# A nanobody against a NodB homology domain

The target is a NodB homology domain-containing protein from a Lachnospiraceae bacterium.

Target sequence: MKIAFFVVGKTDDESKEAYRRIVEEGHTLGMHSYSHDYDQIYRSVDDFDKDFTKLWDLLYDIIGYRPRIYRFPGGSANQVNPDGMEKFIRYLNDKSVVYFDWNVVNKDVPPIQQIEADSIE

Starting nanobody, numbered sequentially along the chain: QVQLQESGGGLVQAGGSLRLSCAASGTTSSIDIMGWYRQAPGKERELVAGIYSNGYTFYADSVKSRFTISRDNAKNTVYLQMNSLKPEDTAVYYCAAESETFIVELYWGQGTQVTVSS

All structures and binding outcomes here are computational estimates, and none has been measured.

## The binder's CDR1 and CDR3 loops

The first mutant carries L106->I in the binder's CDR3. The starting design has no reliable pose on the target, so L106 has no known partners. Predicted binding is about the same, and the change is not kept. Rearranging the branches of this hydrophobic side chain leaves the pose uncertain.

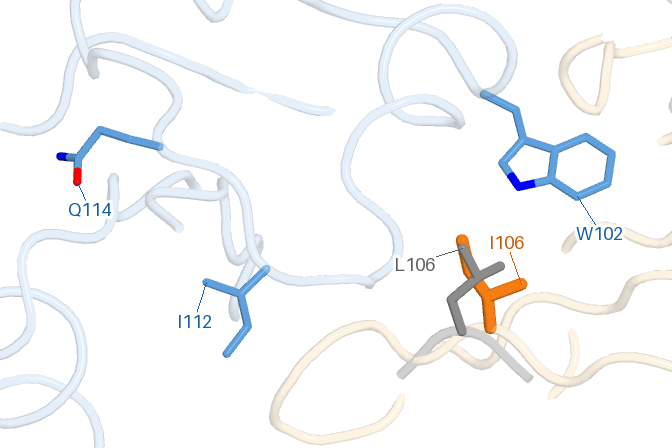
L106->I near target W102, I112 and Q114, with the old side chain gray, the new one orange and target residues blue. Dashes in these pictures mark polar contacts in a single prediction; the discussion ignores those that don't recur across predictions.

D32->L replaces an acid in CDR1, likewise without defined contacts, with a hydrophobic residue. This mutant is predicted to bind worse than the starting design. Its placement is still unresolved, so no contact explains the loss.

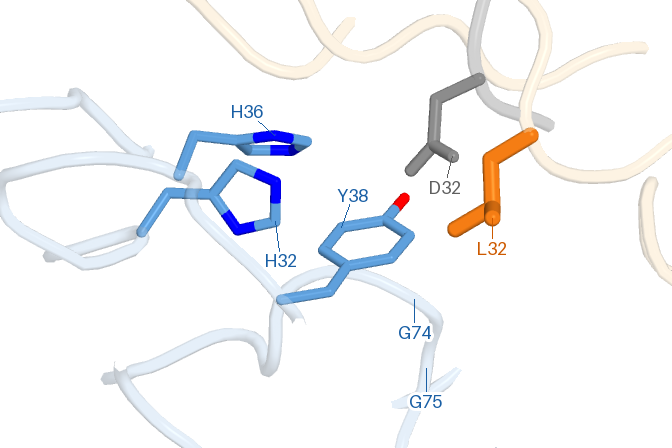
D32->L with target H32, H36 and Y38.

In CDR3, E98->Y exchanges another acid of unknown partners for an aromatic ring. The prediction is for worse binding. The negative charge may matter, but no dependable pose emerges to show how.

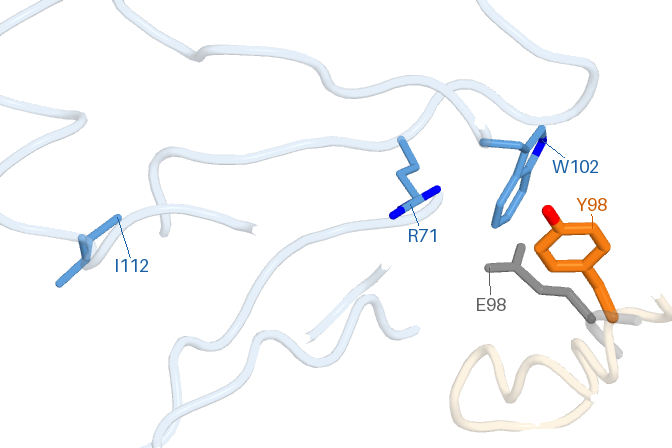
E98->Y with target R71, W102 and I112.

D32->G removes the side chain of the still unplaced CDR1 aspartate. Binding is predicted to be worse, again without a settled pose. Since both leucine and glycine fall short, the carboxylate itself may be useful.

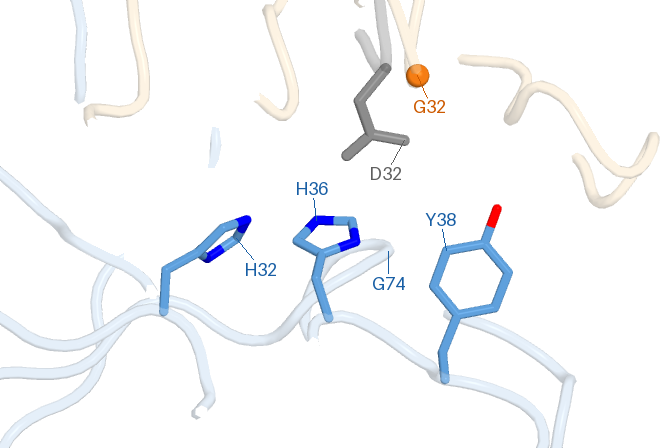
D32->G with target H32, H36, Y38 and G74.

E100->T shortens and neutralizes a CDR3 residue whose contacts are also undefined. The mutant is predicted to bind better and becomes the best design so far. A credible pose appears, with T100 hydrogen-bonding to target H32 and resting against target H32 and H36. A short polar side chain probably fits beside these rings more easily than a long, charged one.

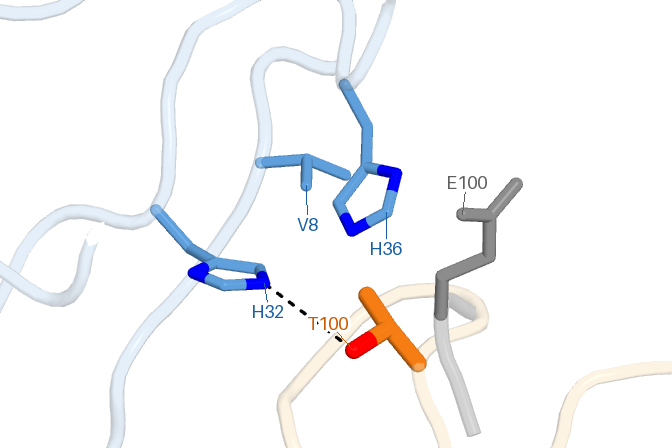
E100->T with target V8, H32 and H36.

## Around target R71, W102 and Y38

With T100 in place, binder L106 only grazes target W102 and I112. L106->D puts a carboxylate there. Predicted binding improves, and the change is carried forward. D106 forms a salt bridge with target R71, which suggests that this position needs a charge partner for the arginine, something neither leucine nor isoleucine can offer.

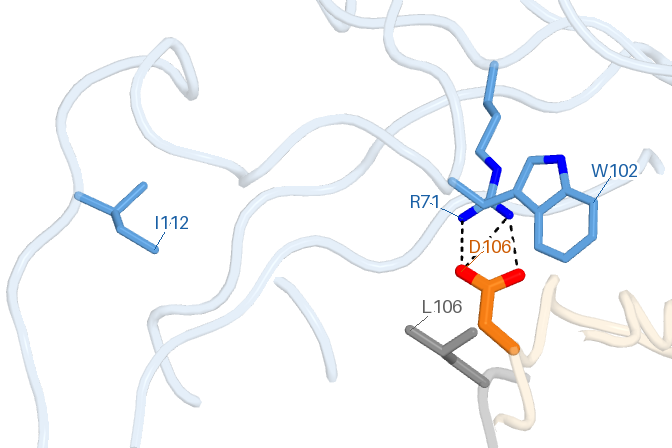
L106->D with target R71, W102 and I112.

I33->H alters a CDR1 residue that lies against target W102. The mutant is predicted to bind about as well as the best design so far and is not retained. The histidine touches target G74 instead. Binder N54 and Y56 gain contact with target Y38 and V80, respectively, while binder D32 loses its hydrogen bond to Y38. These gains and losses may cancel.

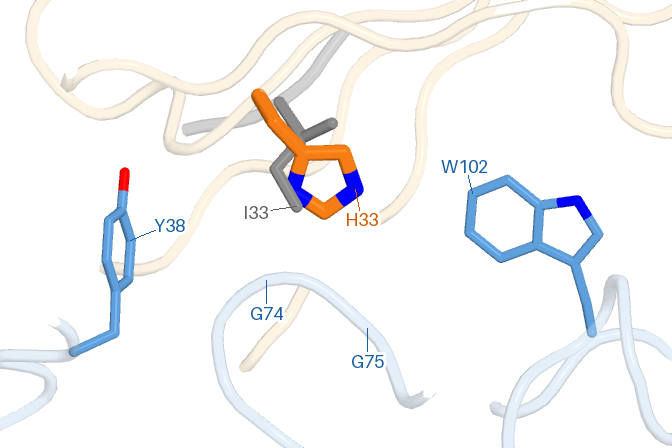
I33->H with target Y38, G74, G75 and W102.

Binder D32 now hydrogen-bonds to target H36 and Y38 and packs against H36. D32->Y replaces it with a large aromatic residue. The result is worse predicted binding. The tyrosine packs against both target rings but hydrogen-bonds to neither, and new CDR2 contacts do not compensate. As leucine and glycine also suggested, the site appears to favor a compact hydrogen-bond acceptor.

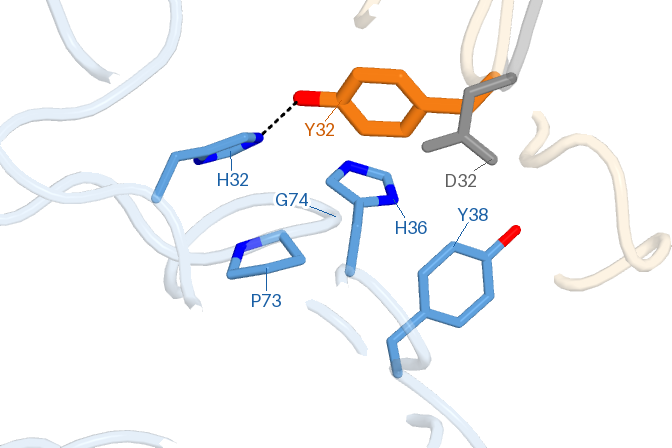
D32->Y with target H32, H36, Y38 and G74.

## The target's strand edge and the loops nearby

V104->D changes a CDR3 residue that makes a backbone hydrogen bond with target F6 and nestles against target F6, H32 and R71. This mutant is predicted to bind worse, and the pose becomes uncertain. Although the arginine is close, an acid here would probably be partly buried beside F6, at a cost in lost hydration.

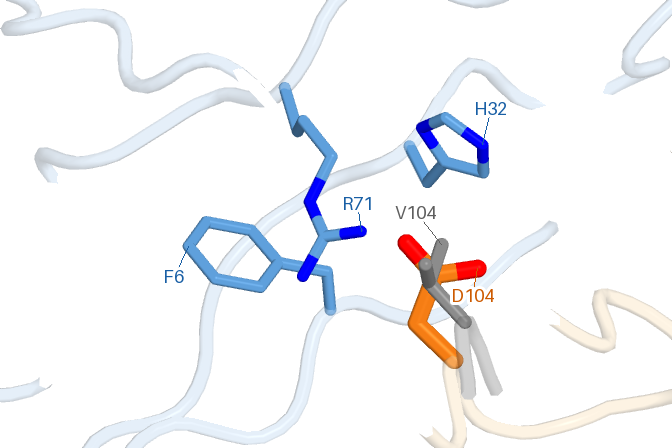
V104->D with target F6, H32 and R71.

In CDR2, Y52->I replaces a ring that touches target Y38, G74, N78 and V80. Better binding is predicted, making this the best design so far. I52 keeps the contacts with Y38 and G74, while binder N54 meets Y38 and binder Y56 meets V80. The smaller side chain may let the loop settle more comfortably. The neighbors' new contacts also appeared in mutants that did not improve, so they cannot be the whole explanation.

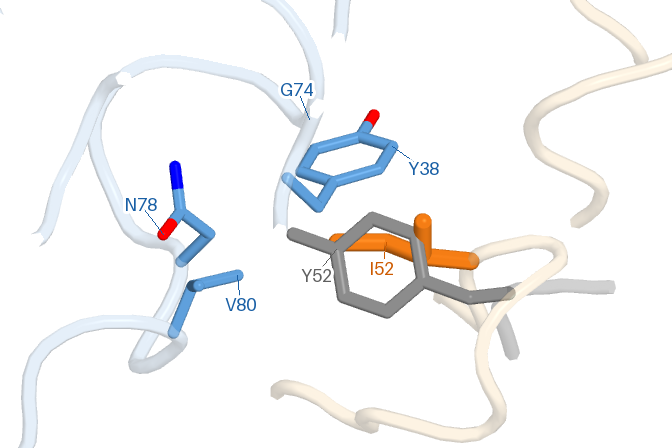
Y52->I with target Y38, G74, N78 and V80.

V104->F enlarges the binder valine that pairs with the backbone of target F6 and packs among target F6, H32 and R71. The mutant is predicted to bind far worse. No reliable pose remains, probably because the ring is too large for the space. Together with the aspartate result, this points to a site that needs a residue both small and nonpolar.

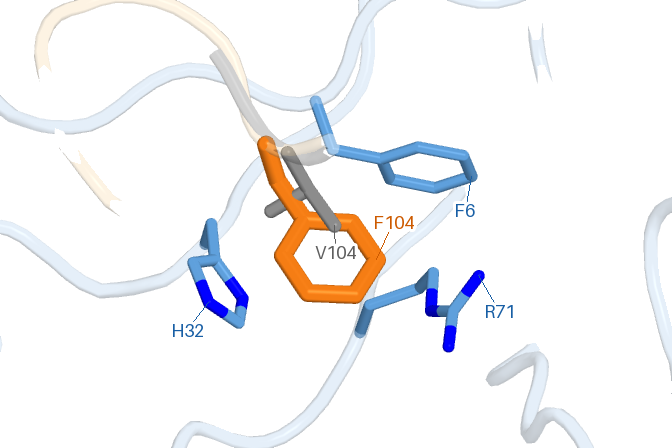
V104->F with target F6, H32 and R71.

Nearby in CDR3, binder F102 contacts target V7, K10, S15, A18 and Y19, and its backbone hydrogen-bonds to target V8. F102->H makes the ring smaller and more polar. Predicted binding is worse. The backbone bond survives but the packing disappears, suggesting that this patch prefers a hydrophobic side chain.

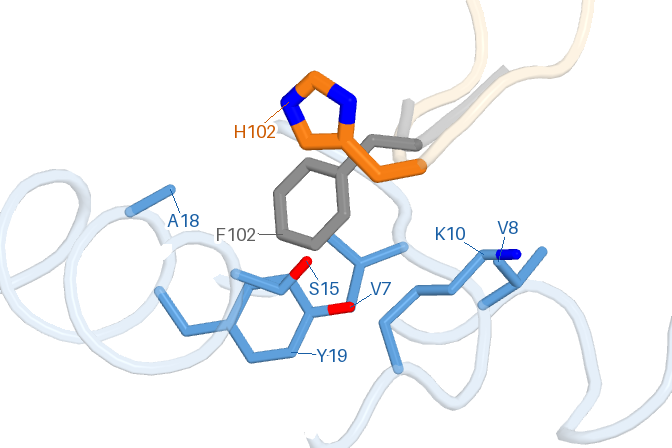
F102->H with target V7, V8, K10, S15, A18 and Y19.

Y56->S + F102->I replaces two binder rings at once: Y56 in CDR2, which leans on target V80, and F102, which covers the patch from target V7 to Y19. The pair is predicted to bind better, and both changes are kept. S56 only brushes target Q79 and V80. I102 retains the backbone bond to V8 and packs against S15 and Y19, while binder T100 loses its packing with target H32.

Isoleucine preserves the hydrophobic character that histidine lacked, and its branched shape suits an extended backbone. However, the thinner contacts do not explain the gain, and neither change can be credited on its own.

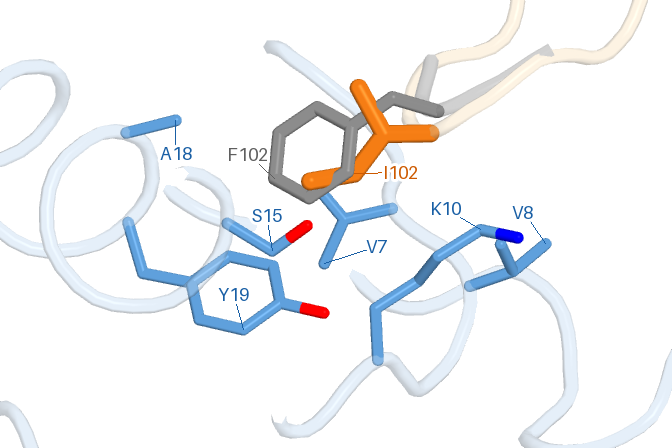
F102->I with target V7, V8, K10, S15, A18 and Y19.

T101->H enlarges a CDR3 residue that has only slight contact with target V8. The prediction is for worse binding. The histidine hardly reaches V8 either. Binder N54 gains a hydrogen bond to target D39, but I102 loses contact with target Y19, so the cost may come indirectly, through a disturbance of the loop.

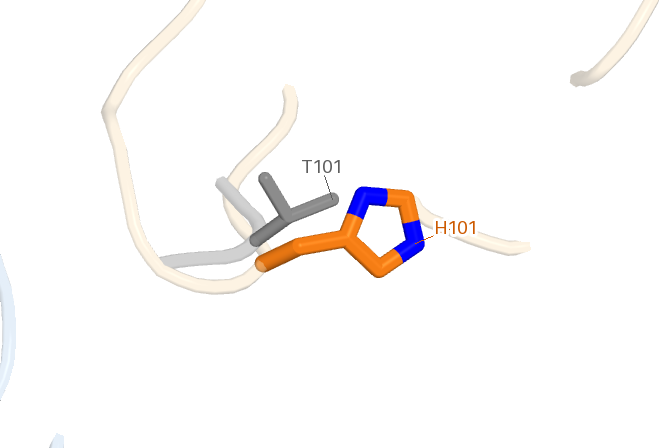
T101->H, with no target residue close enough to be drawn.

## The target surface from H36 to W102

In the best design so far, binder I33 touches target G74 and W102. I33->V trims it by a methylene group. The mutant is predicted to bind better and is carried forward. V33 keeps the W102 contact, binder I52 reaches target N78, and framework residues R45 and W108 now meet target V104. Unlike histidine, valine makes room while staying nonpolar, which may let the nanobody seat more closely.

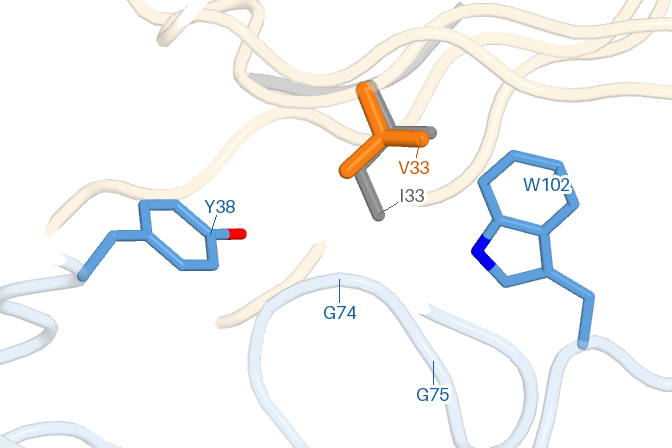
I33->V with target Y38, G74, G75 and W102.

Binder N54, in CDR2, just skims target Y38 and V80. N54->W gives it a much larger side chain. Far worse binding is predicted. The tryptophan packs against both residues, and binder T100 gains a hydrogen bond to target H36. Yet binder D32, R45 and I52 lose their packing with target Y38, V104 and N78, respectively. The bulky ring probably gains its local contacts at the expense of the wider fit.

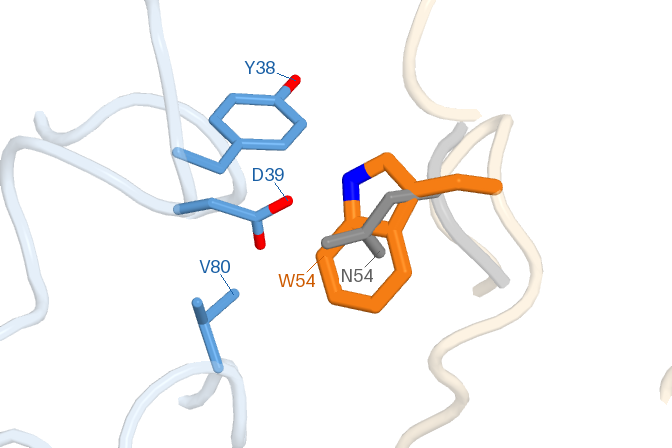
N54->W with target Y38, D39 and V80.

D106->Y replaces the binder aspartate that forms a salt bridge with target R71 and both hydrogen-bonds to and packs against target W102. This mutant is predicted to bind worse. The tyrosine lies against both residues without those polar bonds, and binder E98 also loses its salt bridge to R71. Binder T100 gains hydrogen bonds to target H32 and H36, but R45 and I52 lose contacts. As the comparison with leucine suggested, charge pairing seems to count for more here than packing.

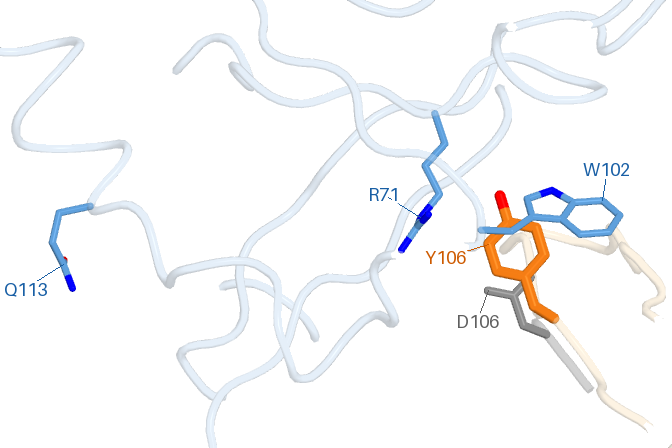
D106->Y with target R71, W102 and Q113.

D32->H puts an imidazole in place of the binder carboxylate, which hydrogen-bonds to and rests against target H36 and Y38. Predicted binding is again worse. The new histidine only packs against H36, the pose shifts, and binder R45 and W108 leave target V104. Leucine, glycine, tyrosine and histidine all fall short of aspartate, whose hydrogen bonds probably help orient the nanobody.

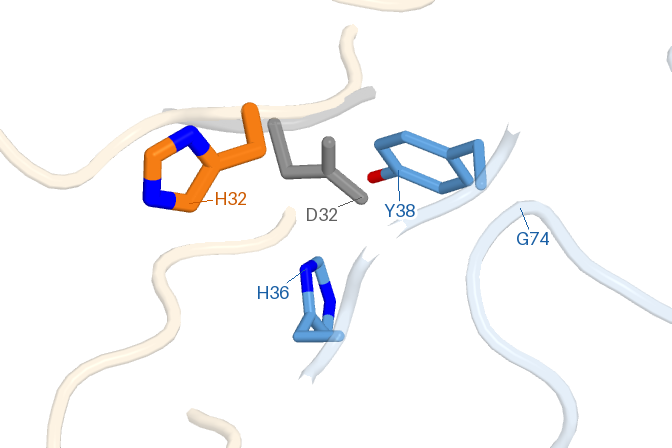
D32->H with target H36, Y38 and G74.

## The assembled interface

The best design overall carries I33->V + Y52->I + Y56->S + E100->T + F102->I + L106->D. It has a confidently modelled interface and is predicted to bind far better than the starting nanobody.

Final sequence: QVQLQESGGGLVQAGGSLRLSCAASGTTSSIDVMGWYRQAPGKERELVAGIISNGSTFYADSVKSRFTISRDNAKNTVYLQMNSLKPEDTAVYYCAAESTTIIVEDYWGQGTQVTVSS

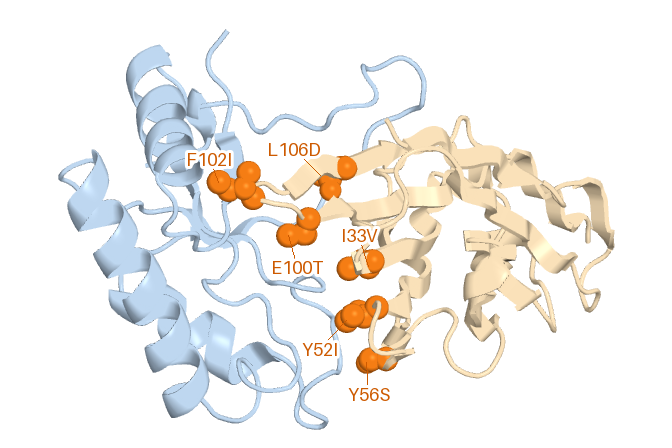
The final complex, with the target pale blue, the binder pale orange and the side chains that differ from the start as orange spheres.

The predictions favor a CDR3 that runs along the target's strand edge, with binder I102 and V104 hydrogen-bonding to the backbone of target V8 and F6. Position 102 suits a hydrophobic side chain facing target S15 and Y19. Position 104 needs a small nonpolar one, with neither charge nor aromatic bulk.

They also favor acids at specific sites. Binder E98 and D106 form salt bridges with target R71 and hydrogen bonds with target W102, while binder D32 hydrogen-bonds to target H36 and Y38. Beside H36, however, binder position 100 does better with threonine than with glutamate.

Around these anchors, modest aliphatic side chains are preferred: binder V33 against target W102, and I52 against target Y38, G74 and N78. The framework contributes too, with binder Y37 and W108 on target W102 and V104, and binder R45 along target V104 to N106. The predictions argue against trading the anchoring acids for rings, or adding bulk at binder positions 54, 101 and 104.